Side-chain replacements in a minibinder against a DUF3992 domain-containing protein

A glutamate stands on a loop of the target, a DUF3992 domain-containing protein, where the first two helices of an 84-residue minibinder both reach it. Nearby lie threonine-rich strands and further acidic loops. Every structure and binding outcome here comes from computation, and nothing has been measured.

Target sequence: MAKLGSCCGSKTSVHDSVCQDVTLTDETPVIVWENSTPFSINGTILVENASSSTADVTLTVTSNPATPAIAAIAPGNSVSVTANNISDIQLAGEAAEVANVKISYSLNYNF

Starting binder sequence: SPLVLYTIFGTAVIASRRGRLDSIERLIERVAPDYPAFADALRAFLRYAQSGDDGDRRRARDIARRAARDFGLPGAEDILLPPN

The predicted pose of the binder on its target:
Amino acid sequence: MAKLGSCCGSKTSVHDSVCQDVTLTDETPVIVWENSTPFSINGTILVENASSSTADVTLTVTSNPATPAIAAIAPGNSVSVTANNISDIQLAGEAAEVANVKISYSLNYNF
Amino acid sequence: SPLVLYTIFGTAVIASRRGRLDSIERLIERVAPDYPAFADALRAFLRYAQSGDDGDRRRARDIARRAARDFGLPGAEDILLPPN
């Protein structure tokens, strides 16, 4: 659950939590979240690739200025990524395969 | 969003490891209209995936580095082919 805080004249943070199901049917990247604000956003991303899936899942967490974190997630496995200054979060599957994915992320916004 | 190019490179690497070269060809077709320099990098990567030749590896990495620099996507070449 996300809670918005505001505090004039000092750095504040807002926590936002999202959990969503994504079905991937090919290698086309899906952007599940991107930073459209001028603020620095940090957080932790958890991806669960269901055991029923037939595809590995590519998780990409792009952060500035670091090289993107990329994980390959086999069916039945989960991966957690913690990163600072996240620009976006993407998932991709494999051609002619199906991946049933649950992605959860907890993001902190600094004002 | 041009940030999809990071994922496309990562997916190409996974496809190569699993012997799915047809997936790399599809990624090239998808990328070429909007990002021809990155399509060139993927073509060079495909050639390396087929040959295993160190020269092909170096060329693919060099093409990817130039594309990444020119387009402002730092580190994309390291996703495709880590430095030796």

That glutamate is the target's Glu27. Each variant is built on, and compared with, the current lead, meaning the best design so far, beginning with the starting binder.

Would one expect the Thr11Asn variant to bind less well than the current lead? Yes, weaker binding is predicted. Thr11, on the binder's first helix, rests against target Glu27, whereas the asparagine variant has no reliably modelled bound position. Losing threonine's branched shape and methyl group may spoil that fit.

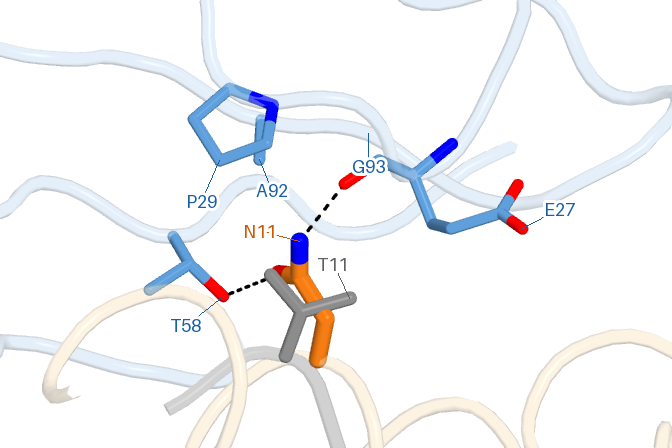
Thr11Asn, with the old side chain gray, the new one orange, and target Glu27, Pro29, Thr58, Ala92 and Gly93 blue. These views use one predicted model apiece and draw its polar contacts as dashes; only those that persist from model to model count as bonds in the text.

How would binding shift if the binder took on Arg26Tyr? It is predicted to weaken. Arg26, on the binder's second helix, forms a salt bridge with target Glu27, and with tyrosine the complex becomes uncertain. A neutral, rigid ring plausibly suits this acidic spot less than a flexible, positive side chain.

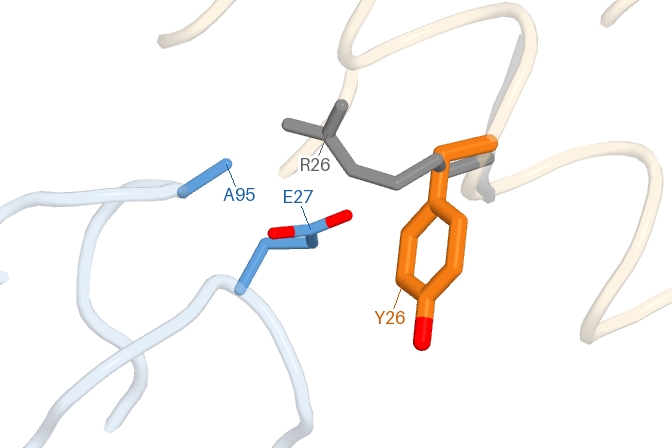
Arg26Tyr laid onto the lead's pose, with target Glu27 and Ala95.

True or false: with Arg20Leu, predicted binding falls below that of the current lead? True, it falls. From a binder loop, Arg20 hydrogen-bonds to the backbone of target Ala95 and pairs with the charge of target Glu97. Leucine's side chain can do neither, which may be why no dependable complex emerges.

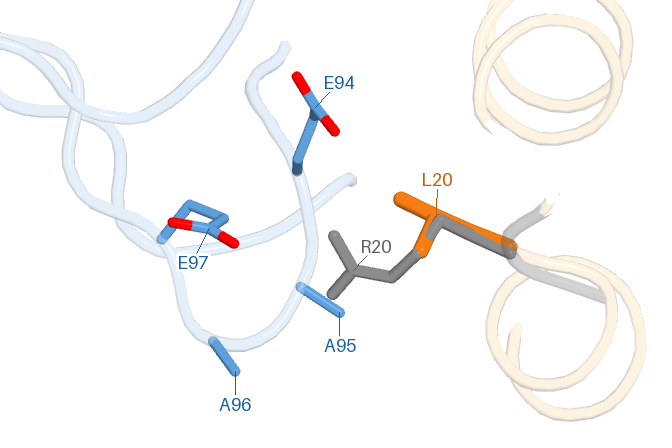
Arg20Leu overlaid on the lead's pose, with target Glu94, Ala95, Ala96 and Glu97.

Does the Val4Asn variant represent an improvement? No, the prediction is a regression. Val4, on the binder's first helix, lies against the ring of target Pro29, a natural nonpolar pairing. Asparagine's polar amide is probably a poorer partner for that ring, and the variant cannot be placed with assurance.

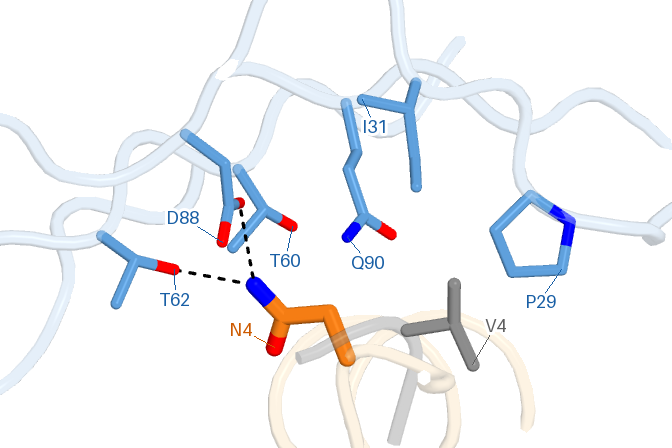
Val4Asn with target Pro29, Ile31, Thr60, Thr62, Asp88 and Gln90.

Is the Thr7Tyr variant predicted to improve on the current lead? No, it is a step backward. Thr7, on the binder's first helix, touches target Pro29 and hydrogen-bonds to target Thr60 and Gln90. Tyrosine carries its hydroxyl much farther out, probably too far for those bonds, and no convincing bound arrangement appears.

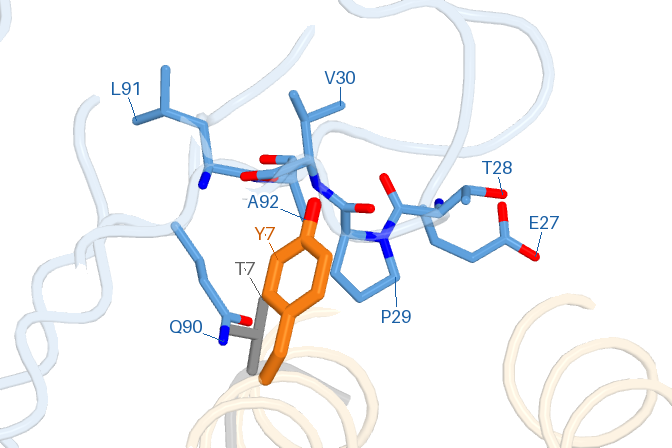
Thr7Tyr laid onto the lead's pose, with target Glu27, Thr28, Pro29, Val30, Gln90, Leu91 and Ala92.

Would one anticipate weaker binding from the Leu27Phe variant? Yes, weaker binding is expected, and the starting binder remains the lead. Leu27, on the binder's second helix, leans on target Glu27. With phenylalanine the binder's placement is unclear, perhaps because the larger ring crowds that target loop.

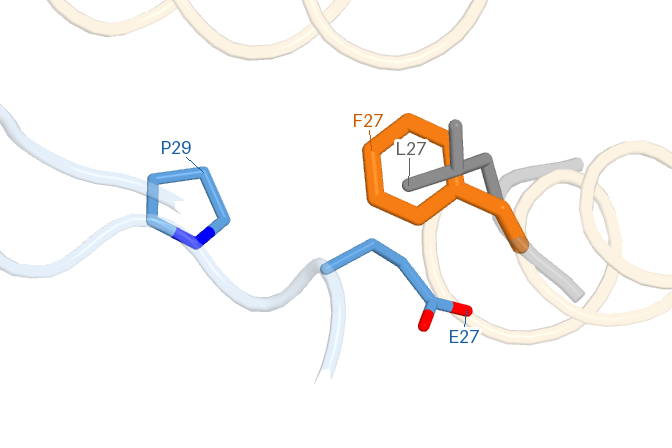
Leu27Phe overlaid on the lead's pose, with target Glu27 and Pro29.

What would happen to binding if the binder took on Leu3Ser? It is predicted to strengthen greatly, and this variant becomes the current lead. Leu3, early in the binder's first helix, sits against target Thr62 and Asp88. Serine instead hydrogen-bonds to target Asp88 and Gln90, and its backbone also bonds to Gln90. Elsewhere, binder Arg20 settles against target Glu97. A small hydroxyl seems to satisfy polar strand residues that leucine merely covers.

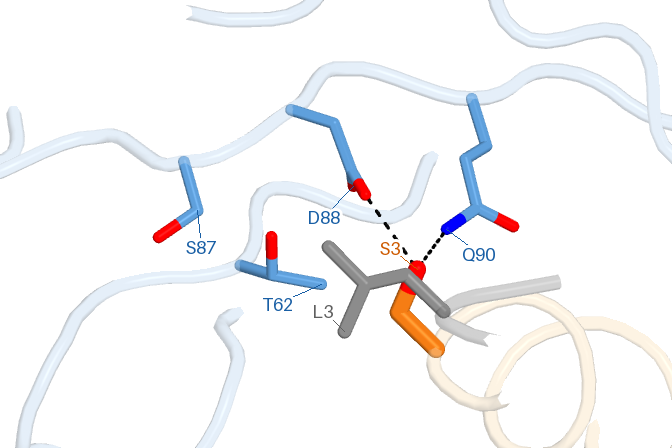
Leu3Ser with target Thr62, Ser87, Asp88 and Gln90.

True or false: with Arg26Lys, the binder is expected to bind less well than the current lead? False, predicted binding is about the same, and the lead keeps arginine. The salt bridge to target Glu27 gives way to glancing contact with target Glu27 and Ala95. Binder Arg18 also loses its bridge to target Glu94, and binder Arg20 its close fit against target Glu97. A nearby positive charge may be enough at position 26, even without a steady bridge.

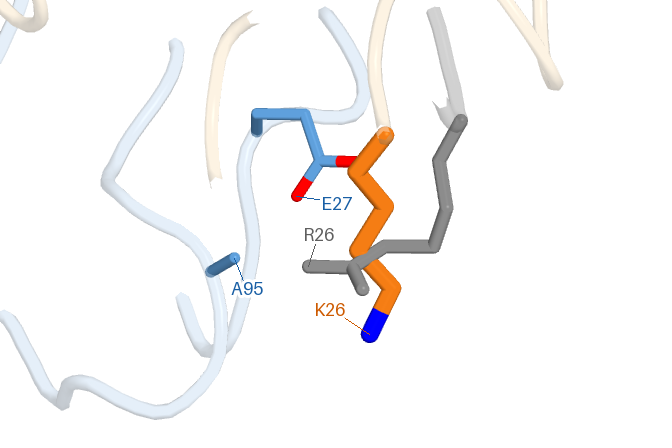
Arg26Lys with target Glu27 and Ala95.

Does Thr7Tyr represent an improvement now that the binder carries Ser3? No, a large regression is predicted. Binder Thr7 here contacts target Pro29 and Thr58 while bonding to target Thr60 and Gln90. Tyrosine again leaves the complex unresolved, suggesting too little room for a ring in either background.

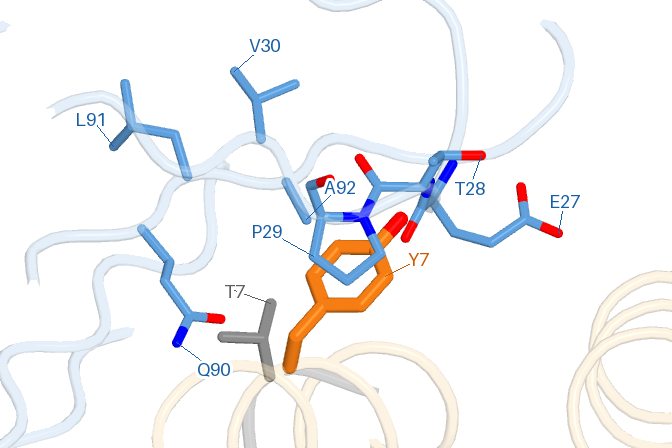
Thr7Tyr superposed on the lead's pose, with target Glu27, Thr28, Pro29, Val30, Gln90, Leu91 and Ala92.

Is the Ser16His variant predicted to improve on the current lead? Yes, and it becomes the lead, carrying Leu3Ser/Ser16His. Neither serine nor histidine at this position in the binder's first helix keeps a lasting contact with the target, so the contacts do not explain the gain.

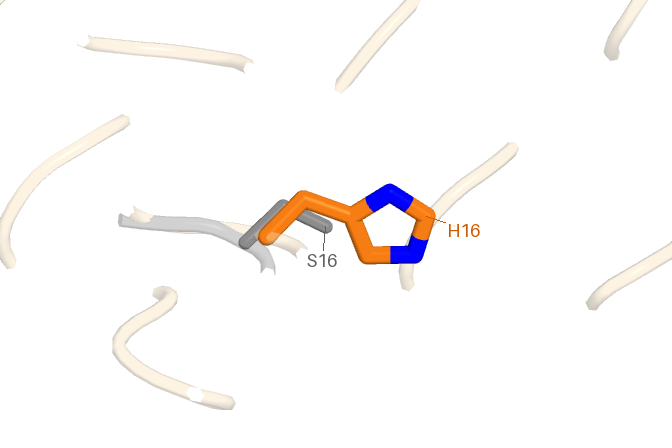
Ser16His, with no target residue near enough to draw.

Would one expect the Thr7Ser variant to bind less well than the current lead? Yes, much weaker binding is predicted. Serine touches target Pro29 and Gln90, but loses threonine's hydrogen bonds to target Thr60 and Gln90 and its contact with target Thr58. Binder Ile14 shifts from target Glu94 to Thr58, and binder Arg20 no longer nestles against target Glu97. Threonine's methyl group probably both fills space and orients the hydroxyl.

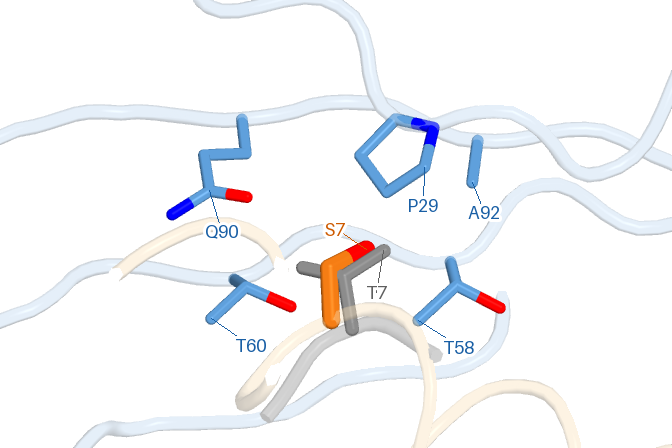
Thr7Ser with target Pro29, Thr58, Thr60, Gln90 and Ala92.

How would binding shift with Gly10Lys? It is predicted to weaken sharply. Gly10, on the binder's first helix, just grazes target Thr58 and Ile70, and the lysine variant finds no trustworthy bound position. Having no side chain may let the helix lie close to the target's strands, an approach that lysine would obstruct.

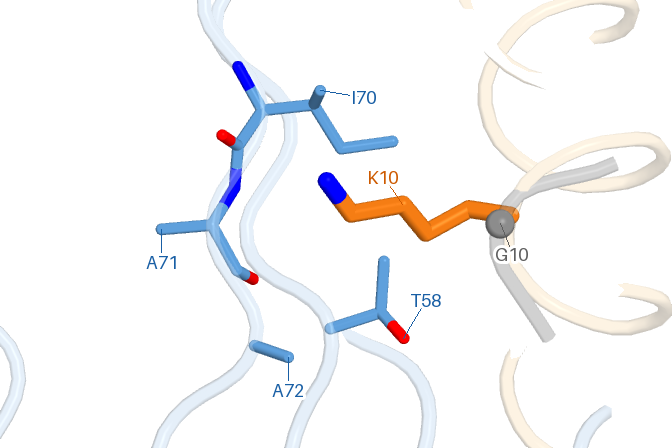
Gly10Lys laid onto the lead's pose, with target Thr58, Ile70, Ala71 and Ala72.

True or false: with Leu27Asn, predicted binding falls below that of the current lead? False, it improves, and the lead now carries Leu3Ser/Ser16His/Leu27Asn. Where leucine presses against target Glu27, asparagine only brushes it. Binder Pro74 gains contact with target Thr67, while binder Thr7 loses contact with target Thr58. Taken with the phenylalanine result, this suggests that less bulk and more polarity suit a position beside a charged glutamate.

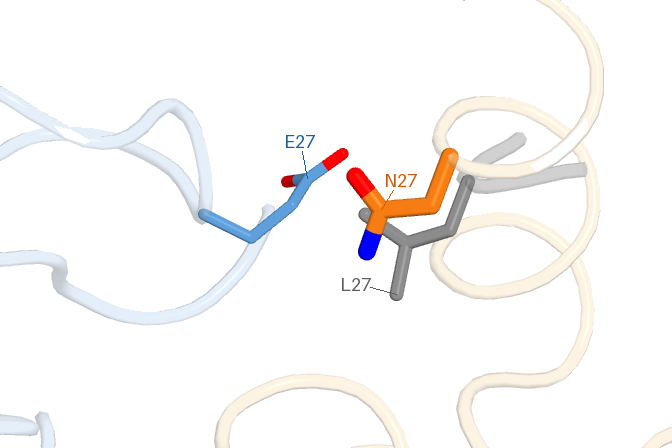
Leu27Asn with target Glu27.

Does Arg26Tyr represent an improvement on this new lead? No, a regression is predicted. Tyrosine makes only faint contact with target Glu27 in place of the salt bridge. Binder Arg30 also stops resting on target Thr28, and binder Pro74 on target Thr67. Since lysine is tolerated without a bridge, the lost charge or the ring's shape is the likelier cause.

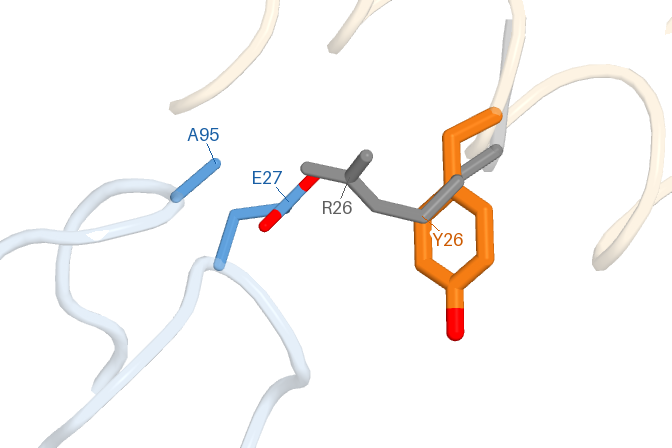
Arg26Tyr with target Glu27 and Ala95.

Is the Arg18Ile variant predicted to improve on the current lead? No, it is a large step backward. Arg18, on the binder's first helix, forms salt bridges with target Asp56 and Glu94 and lies along the latter. The isoleucine variant yields no reliable complex, presumably because it lacks the charge and reach to join those acidic loops.

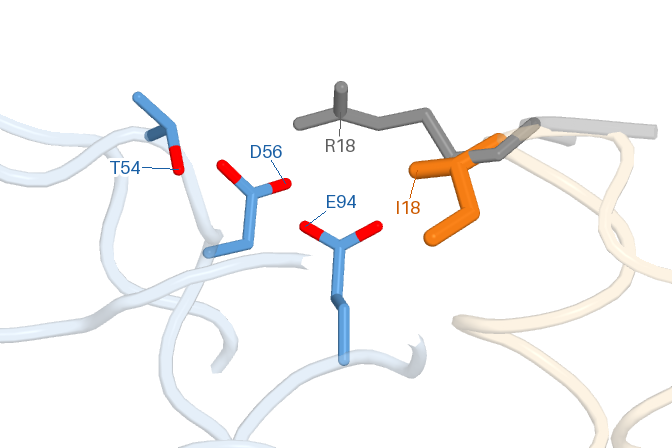
Arg18Ile overlaid on the lead's pose, with target Thr54, Asp56 and Glu94.

Would one anticipate weaker binding from the Arg20Ala variant? Yes, far weaker binding is predicted. Alanine cannot reproduce binder Arg20's hydrogen bond to the backbone of target Ala95 or its salt bridge to target Glu97, and the bound arrangement becomes doubtful. That a small residue also fares poorly suggests that leucine's problem is more than crowding.

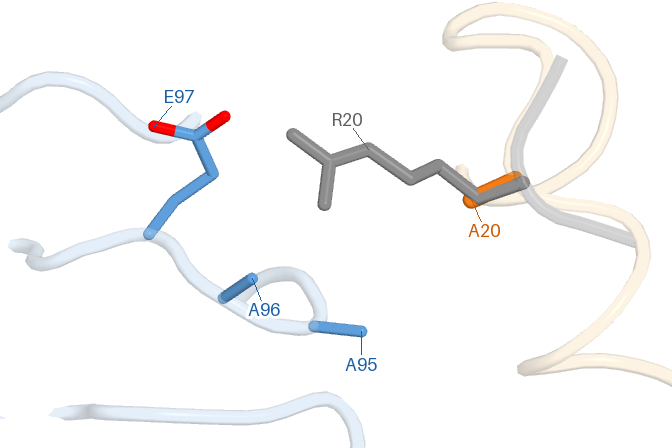
Arg20Ala laid onto the lead's pose, with target Ala95, Ala96 and Glu97.

How would binding shift if the binder took on Ser23Ala? It is predicted to stay about level, and the lead keeps serine. Either residue, on the binder's second helix, only skims target Glu27 and Ala95, so the hydroxyl appears dispensable. Binder Arg30 loses its close fit against target Thr28 at no evident cost.

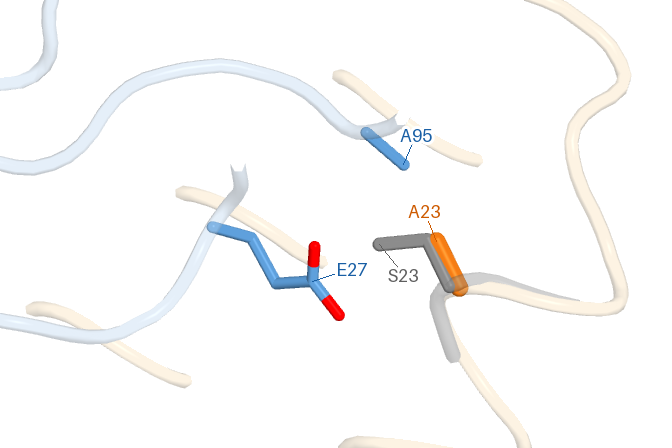
Ser23Ala with target Glu27 and Ala95.

True or false: with Arg20Phe, the binder is expected to bind less well than the current lead? True, predicted binding is far weaker. Phenylalanine offers bulk, but neither arginine's hydrogen bond to target Ala95 nor its charge for target Glu97, and the binder's position is left unsettled. Nonpolar residues of differing sizes all fall short here, pointing to arginine's polar, charged tip as what matters.

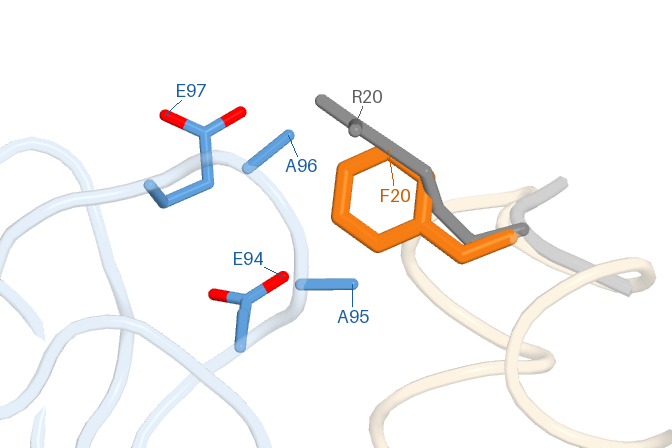
Arg20Phe superposed on the lead's pose, with target Glu94, Ala95, Ala96 and Glu97.

The best design overall is Leu3Ser/Ser16His/Leu27Asn. It is predicted to bind far better than the starting binder, and its interface is modelled with confidence.

Final binder sequence: SPSVLYTIFGTAVIAHRRGRLDSIERNIERVAPDYPAFADALRAFLRYAQSGDDGDRRRARDIARRAARDFGLPGAEDILLPPN

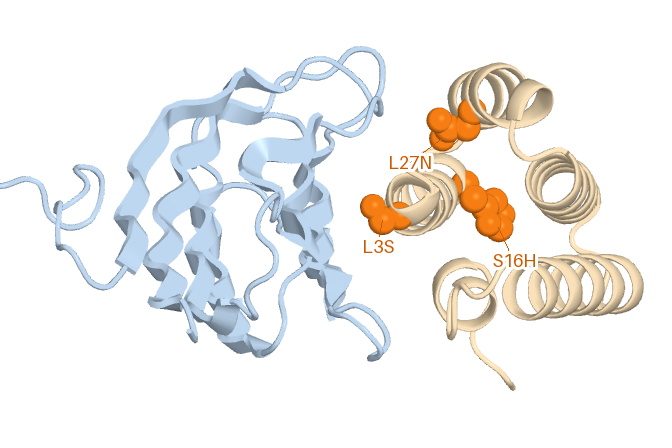
The whole final complex, with the target pale blue, the binder pale orange, and the side chains changed by Leu3Ser/Ser16His/Leu27Asn as orange spheres.

The predictions favor a binder whose first helix meets this target with compact, closely matched side chains. Serine at binder position 3 bonds to target Asp88 and Gln90, and threonine at 7 bonds to target Thr60 and Gln90. Nonpolar valine at 4 covers target Pro29 and Ile31, glycine at 10 appears to leave clearance, and threonine at 11 fits against target Glu27.

Toward the acidic loops, the predictions favor long, positive side chains: binder Arg18 for target Asp56 and Glu94, binder Arg20 for target Ala95 and Glu97, and arginine or lysine at binder position 26, near target Glu27. They also prefer asparagine at binder position 27 and, for reasons the contacts leave open, histidine at 16, while 23 accepts serine or alanine.

The binder choices they disfavor are nonpolar replacements at 18 and 20, aromatic rings at 7, 26 and 27, leucine at 3, lysine at 10, and asparagine at 4 or 11. Even trimming binder Thr7 to serine carries a large predicted cost.